Engineer: The target is the exodeoxyribonuclease 7 small subunit from the Terrabacteria group: MTDSEAALTEGAPRPVDDLTFREALAELESIVAVLESNTLELEESLASYERGVVLLGSLQKRLASAEQQVEVLMGELAAAPDDAARDTTLS

The starting nanobody, numbered sequentially along its chain, is: EVQLVESGGGLVQPGRSLTLSCAASGFTFRPGFMGWYRQAPGKQRELVAAIIAGRPQYADSVKGRFTISRDNAKNSIYLQMNSLRPEDTALYYCAAISARTGERYWGQGTQVTVSS

Structure prediction before any mutation:
């Protein structure tokens, strides 16, 4: 009986996309620390590395999306209510 | 284009040694995983040794006999196989997993045959 079956139903790693940014980053940091400590056997180390790559990819996508959203919001801020604030120094 | 090129396989007598080499090219970033798998006739492919996040690790069946090393300047890994046994006979594959994309890459394989 493998631990992965129990892990898939109860202790299984949650799908990366279900994690918050903080949860994903914390798990990635934990994985890096565990791999650097060299405390795992070979197959566990490979599984941890593979999980870390998936976490990293998800985090990178979230950062790219956040950058896009900031650009949109900054555009909306710049298009905020018309210039009642007498900003004539630019004209 | 990513490529992994193995060399060093051959026919050897039991108790002898071989060194396998794997040269990697085409990676934008050095993979965090590089390792050796083997597949014997009638068996599943198994991971025997790897460098994962800079640390060498081994399957129990080869500990003490096999040594993996990496030359970062050449993007190459090596597998020193000592005290070879007939059960080490297999097609040996180099593999890498990109830390950036998660893609797995395989070499063509190099045959190691240990026979008395």
């Amino acid at each position: 009986m493998t631990d992965s079956e129990a892990a898939l139903t109860e202790g299984a790693p949650r799908p990366v996309d279900d994690l918050t940014f903080r949860e994903a980053l914390a798990e990635l940091e934990s994985i890096v620390a565990v791999l650097e400590s060299n405390t795992l056997e070979l197959e566990e180390s490979l599984a941890s590395y593979e999980r870390g790559v998936v976490l990293l990819g998800s985090l990178q996508k979230r950062l790219a999306s956040a950058e896009q959203q900031v650009e949109v919001l900054m555009g909306e801020l710049a298009a905020a209510p018309d210039d009642a604030a007498r900003d004539t120094t630019l004209s | 284009e990513v490529q992994l090129v193995e060399s060093g396989g051959g026919l050897v007598q039991p108790g002898r040694s071989l060194t396998l080499s794997c040269a990697a090219s085409g990676f934008t970033f050095r993979p965090g995983f590089m390792g050796w798998y083997r597949q014997a006739p009638g068996k599943q492919r198994e991971l025997v040794a790897a460098i994962i996040a800079g640390r060498p690790q081994y399957a129990d069946s080869v500990k003490g006999r096999f040594t993996i090393s990496r030359d970062n300047a050449k993007n190459s890994i090596y597998l020193q196989m000592n005290s070879l046994r007939p059960e080490d006979t297999a097609l040996y594959y180099c593999a890498a997993i990109s830390a950036r994309t998660g893609e797995r890459y395989w070499g063509q394989g190099t045959q190691v045959t240990v026979s008395s």

All structures here, and all judgments of whether a swap helps, harms or preserves binding, are computed rather than measured.

Does the A50F candidate bind the target less well than our template, the starting design?

Analyst: Yes, it is predicted to bind far less well. Binder A50, in CDR2, only grazes target L42, and with phenylalanine there the nanobody has no reliable placement. The ring probably needs more room than this spot offers.

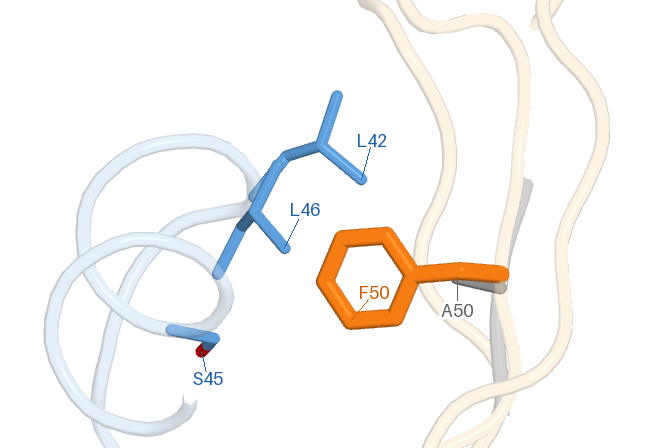
A50F beside target L42, S45 and L46, with the old side chain gray, the new one orange and target residues blue. These views use one predicted model apiece and draw its polar contacts as dashes; only those that persist from model to model count as bonds in the text.

Engineer: Assuming G32I were built, would it beat the template?

Analyst: Probably not; it is expected to fall far short. The backbone of G32, in CDR1, hydrogen-bonds to target Y49. The isoleucine version yields no trustworthy complex, perhaps because a branched side chain obstructs that close approach.

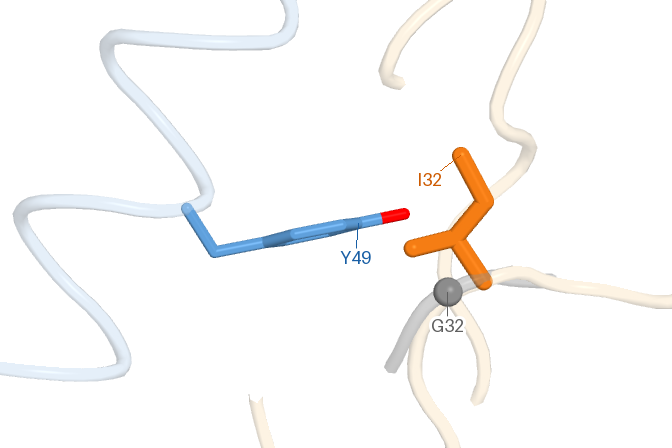
G32I laid onto the earlier design's pose, with target Y49.

Engineer: Is A53L+R100S a gain-of-affinity pair?

Analyst: Yes, predicted affinity improves, and this becomes the template. In CDR2, A53 rests against target L35, whereas leucine also reaches V32 and Y49, a largely hydrophobic patch suited to a longer nonpolar side chain. Binder I52 loses its contact with target L46. In CDR3, position 100 only brushes target Q60 either way. The contacts point to leucine, though this pair alone cannot assign the credit.

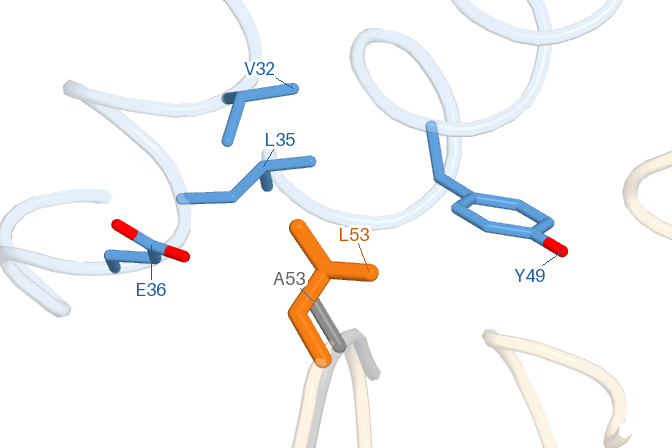
A53L with target V32, L35, E36 and Y49.

Engineer: Does I52P bind less well than this new template?

Analyst: Yes, far less well in the predictions. I52, in CDR2, lies against target L35, S45 and Y49, while proline keeps only a faint touch on S45. Losing that packing likely explains the drop, and proline may also strain the backbone.

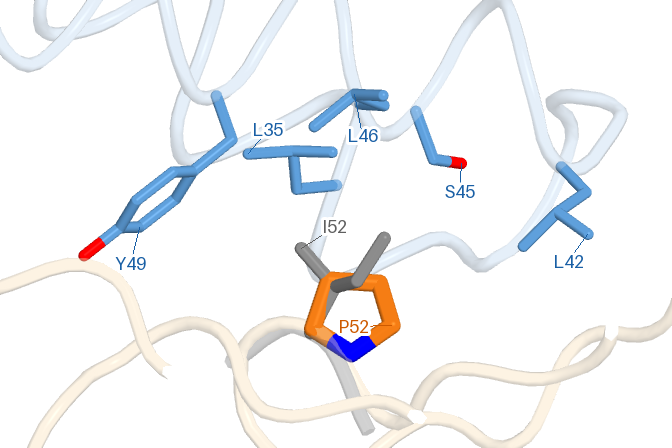
I52P with target L35, L42, S45, L46 and Y49.

Engineer: Would F33Y+A50L, if made, outdo the template?

Analyst: Probably not; its computed binding is far weaker. F33, in CDR1, nestles against target L46 and Y49, and binder A50 skims target L42. The candidate cannot be placed with confidence. Either the added hydroxyl or the extra bulk at 50 could crowd this surface.

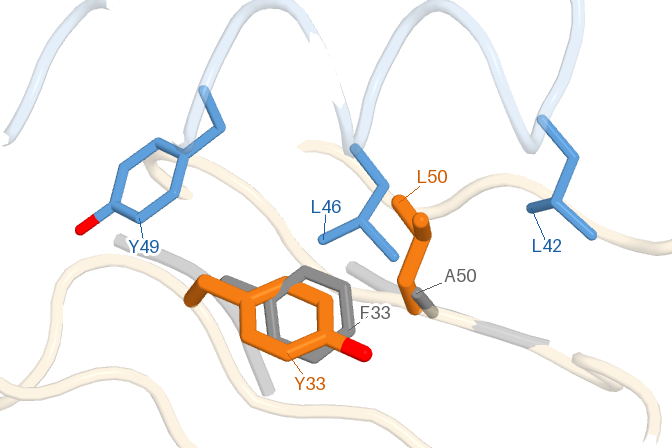
F33Y+A50L with target L42, L46 and Y49.

Engineer: Does G32I+A99G raise affinity?

Analyst: No, it sharply reduces predicted affinity. In the template, G32 bonds to target Y49, and A99 in CDR3 lightly touches target Y49, V53 and L56. No dependable arrangement emerges after the swaps. G32I was very damaging alone, so this says little about A99G.

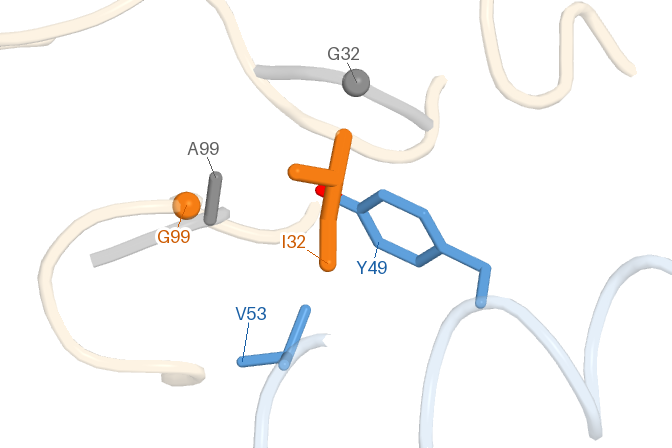
G32I+A99G laid onto the earlier design's pose, with target Y49 and V53.

Engineer: Is I97L+R104L a weaker binder than the template?

Analyst: Yes, it is modelled as far weaker. Both sit in CDR3. Leucine at 97 keeps isoleucine's packing against target Y49 and E50 and adds V53, but the backbone hydrogen bond to Y49 goes. Leucine at 104 gives up arginine's salt bridge to target E50 and finds no lasting contact. Extra nonpolar contact apparently cannot replace those polar links.

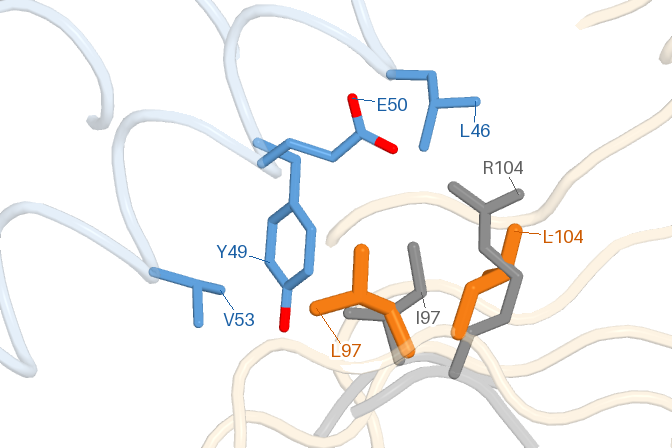
I97L+R104L with target L46, Y49, E50 and V53.

Engineer: Assuming A59L were built, would it come out ahead?

Analyst: Probably not; it is predicted to fall short. Alanine and leucine at this CDR2 position both make only glancing contact with target L42, so the contacts don't explain the loss.

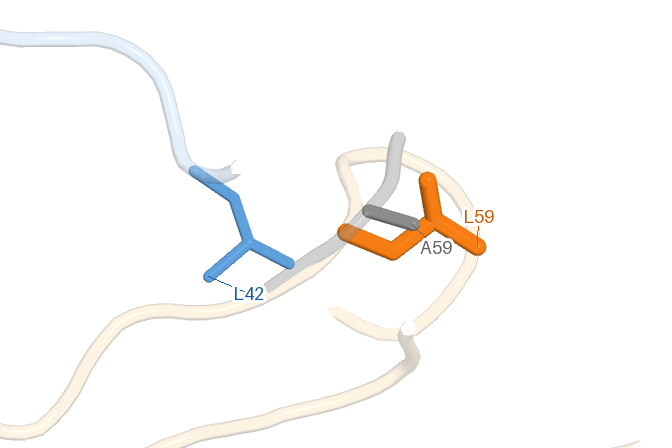
A59L with target L42.

Engineer: Is R55G a gain-of-affinity swap?

Analyst: No, computed affinity drops steeply. R55, in CDR2, lies along target E36 and hydrogen-bonds to its backbone. Glycine has no side chain for either job and may loosen the loop, which could be why the candidate has no convincing fit.

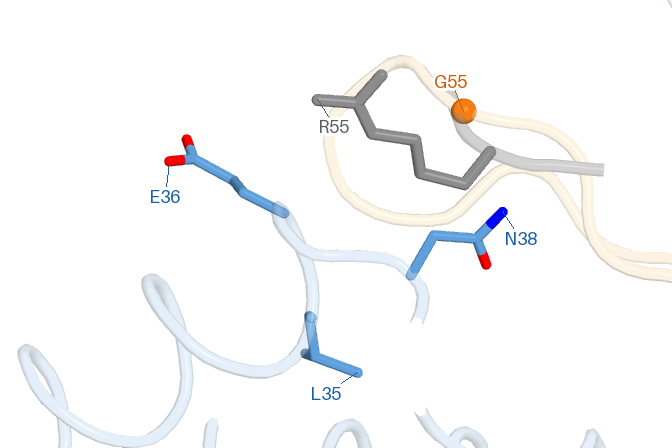
R55G with target L35, E36 and N38.

Engineer: Does G32D bind less well than the template?

Analyst: Yes, it is predicted to, though the loss is milder than with isoleucine. Aspartate presses against target Y49, but the backbone hydrogen bonds to that tyrosine from binder positions 32 and 97 disappear. A side chain here seems to disturb how Y49 sits between the loops.

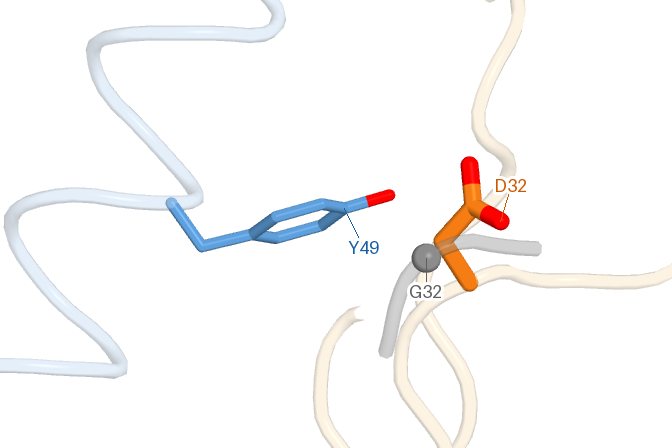
G32D with target Y49.

Engineer: If G32L+I97F were built, would it beat the template?

Analyst: Probably not; it is expected to bind far more weakly. Both original residues hold target Y49 through their backbones, and I97 also leans on target Y49 and E50. With both enlarged, the binding geometry is uncertain. Crowding around the tyrosine is plausible, but the swaps can't be separated.

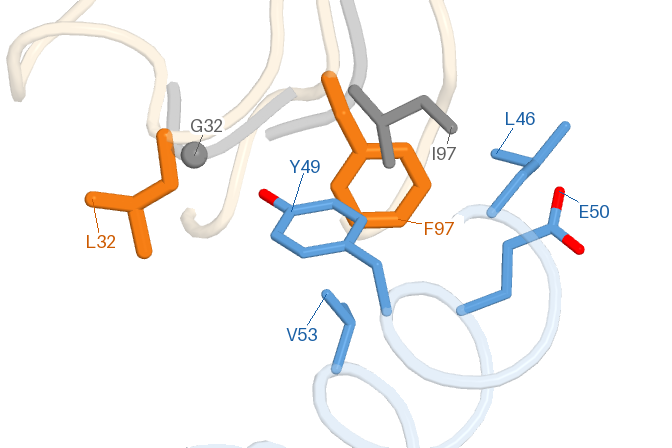
G32L+I97F laid onto the earlier design's pose, with target L46, Y49, E50 and V53.

Engineer: Does P31L+A59S improve affinity?

Analyst: No, predicted affinity is about unchanged, so the template stays. Before and after, position 31 in CDR1 just brushes target Y49, and position 59 just brushes target L42. Both look peripheral, though serine's small size may matter, given the result with A59L.

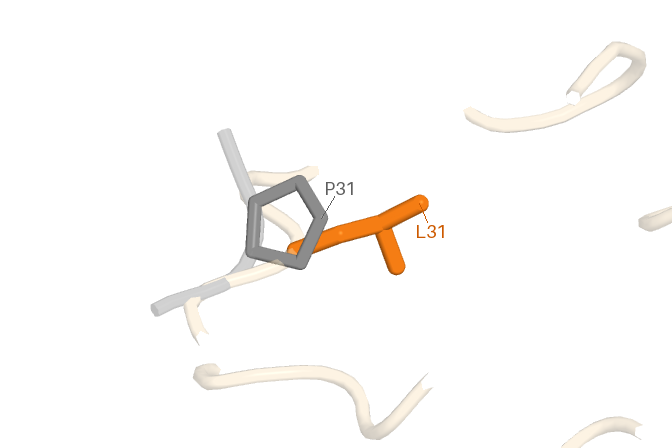
P31L, with no target residue close enough to be drawn.

Engineer: Does R55K bind less well than the template?

Analyst: No, about as well, by prediction. Lysine loses arginine's hydrogen bond to the target E36 backbone but lies against E36 and N38. Set beside R55G, this suggests that a long, positively charged side chain matters more than that particular bond. The template keeps arginine.

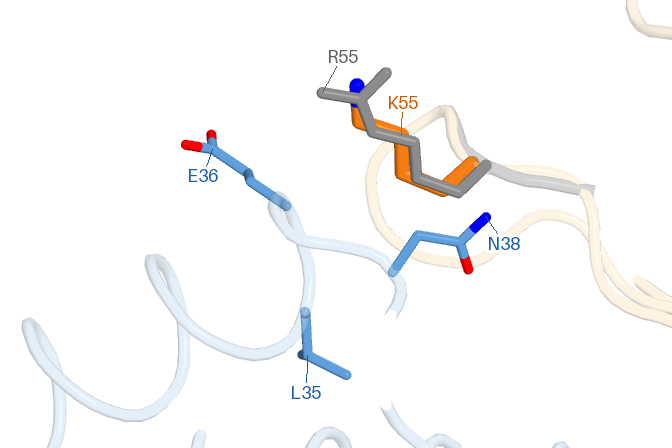
R55K with target L35, E36 and N38.

Engineer: Would G32I alone, built on the current template, come out ahead?

Analyst: Probably not; its modelled binding is again far weaker. Where glycine offers its backbone to target Y49, isoleucine leaves the complex without a credible arrangement. Having L53 and S100 in the binder evidently doesn't compensate.

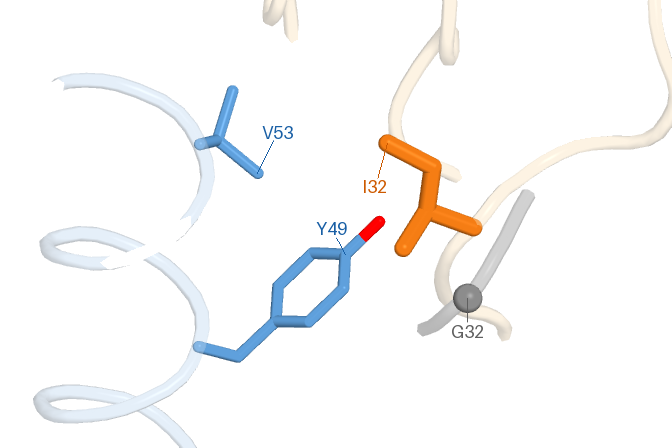
G32I laid onto the earlier design's pose, with target Y49 and V53.

Engineer: Is L53Y+A59Y a gain-of-affinity pair?

Analyst: No, it greatly reduces predicted affinity. Binder L53 fits against target V32, L35 and Y49, while A59 hardly reaches target L42. With tyrosines at both, no placement is reliable. Either ring may be too large, and the blame can't be divided.

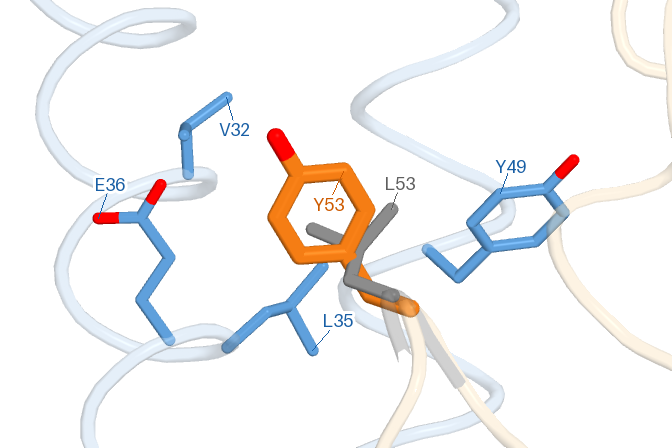
L53Y with target V32, L35, E36 and Y49.

Engineer: Does L53A+Q57M bind less well than the template?

Analyst: Yes, its computed binding is weaker. Alanine at 53 has no steady hold on the patch that leucine covers, and binder I52 loses target L35. Also in CDR2, methionine trades glutamine's hydrogen bonds to target N38 and S45 for packing against E41, L42 and S45. Either swap could contribute.

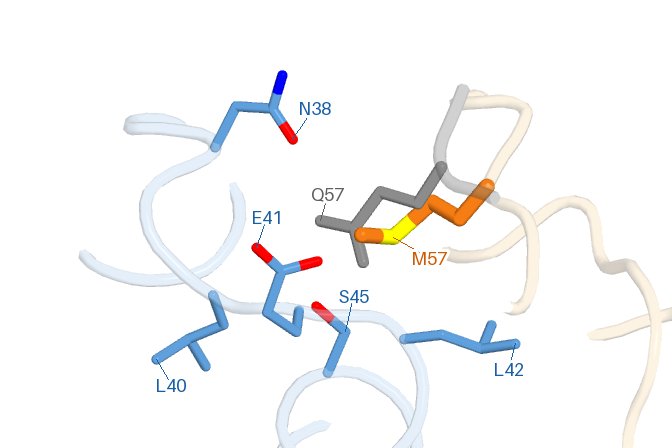
Q57M with target N38, L40, E41, L42 and S45.

Engineer: Assuming L53A were built by itself, would it beat the template?

Analyst: Probably not; it is predicted to fall short. Alanine keeps target L35 but loses V32 and Y49. Binder I52 shifts from target L35 to L46, and binder Q57 gains a hydrogen bond to the target L40 backbone, apparently without making up the difference. Since S100 is still present, this isolates the value of leucine at 53.

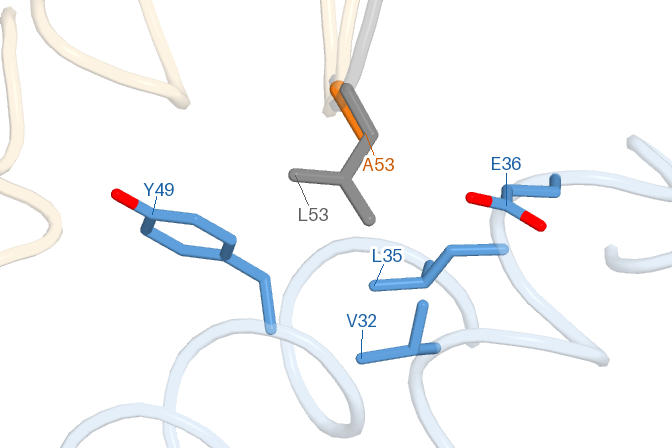
L53A with target V32, L35, E36 and Y49.

Engineer: Is Q57N a gain-of-affinity swap?

Analyst: Yes, predicted affinity improves, and it joins the template. Glutamine hydrogen-bonds to target N38 and S45. Asparagine, one carbon shorter, keeps the S45 bond, bonds to the backbone of target L40 and settles against L42. Target N38 now takes a hydrogen bond from the backbone of binder P56. The shorter amide may let CDR2 sit more snugly against this target loop.

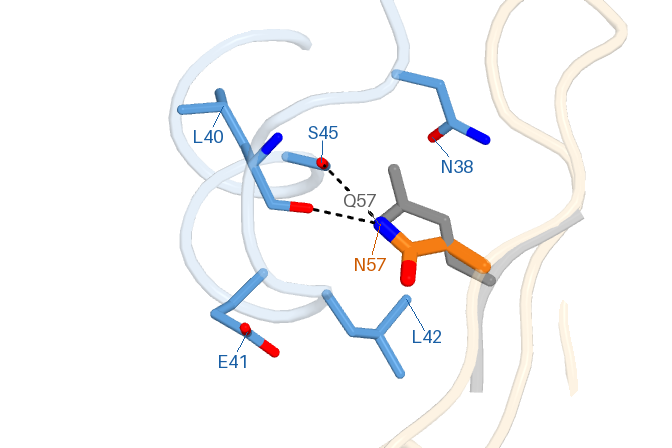
Q57N with target N38, L40, E41, L42 and S45.

Engineer: Does Y58E bind less well than that template?

Analyst: No, it is expected to bind about as well, and it isn't carried forward. Either residue at this CDR2 position only skims target L42. Binder N57 loses its hydrogen bond to target S45, which suggests that bond is not essential.

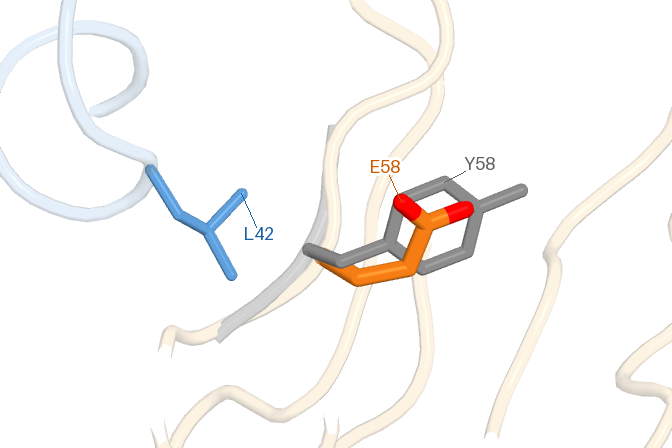
Y58E with target L42.

Engineer: Which design is best overall?

Analyst: The one carrying A53L+Q57N+R100S. It is predicted to bind far better than the start, with moderate confidence in its modelled interface: EVQLVESGGGLVQPGRSLTLSCAASGFTFRPGFMGWYRQAPGKQRELVAAIILGRPNYADSVKGRFTISRDNAKNSIYLQMNSLRPEDTALYYCAAISASTGERYWGQGTQVTVSS

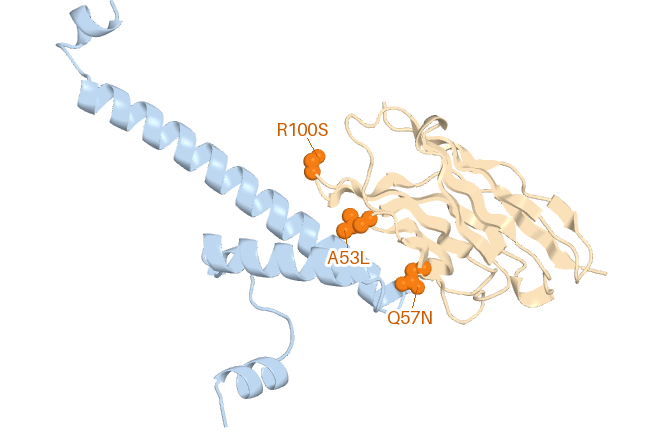
The whole final complex, target pale blue and binder pale orange, with side chains that differ from the start as orange spheres.

Engineer: What does this target want from a binder?

Analyst: The predictions favor a close fit around target Y49, which takes backbone hydrogen bonds from binder G32, F33 and I97. Position 32 does best as glycine. Nonpolar side chains cover the neighboring surface: F33 meets target L46 and Y49, I52 meets target L35, S45 and Y49, and leucine at 53 spans target V32, L35 and Y49 better than alanine. Framework L47 lies against target L42 and L46, though no candidate varies it.

Around that core, they favor a short amide at 57, with asparagine reaching the target L40 backbone, and arginine or lysine at 55 beside target E36. Binder R104 and K63 form salt bridges with target E50 and E41, respectively, although neither is tested alone.

They disfavor a side chain at 32, proline at 52, glycine at 55, and bulk at 50 or 59, where alanine's slight contact is no guarantee of spare room. Changes at 33, 97, 99 and 104, and tyrosine at 53, appear only in pairs that fare badly, so those warrant caution without individual blame.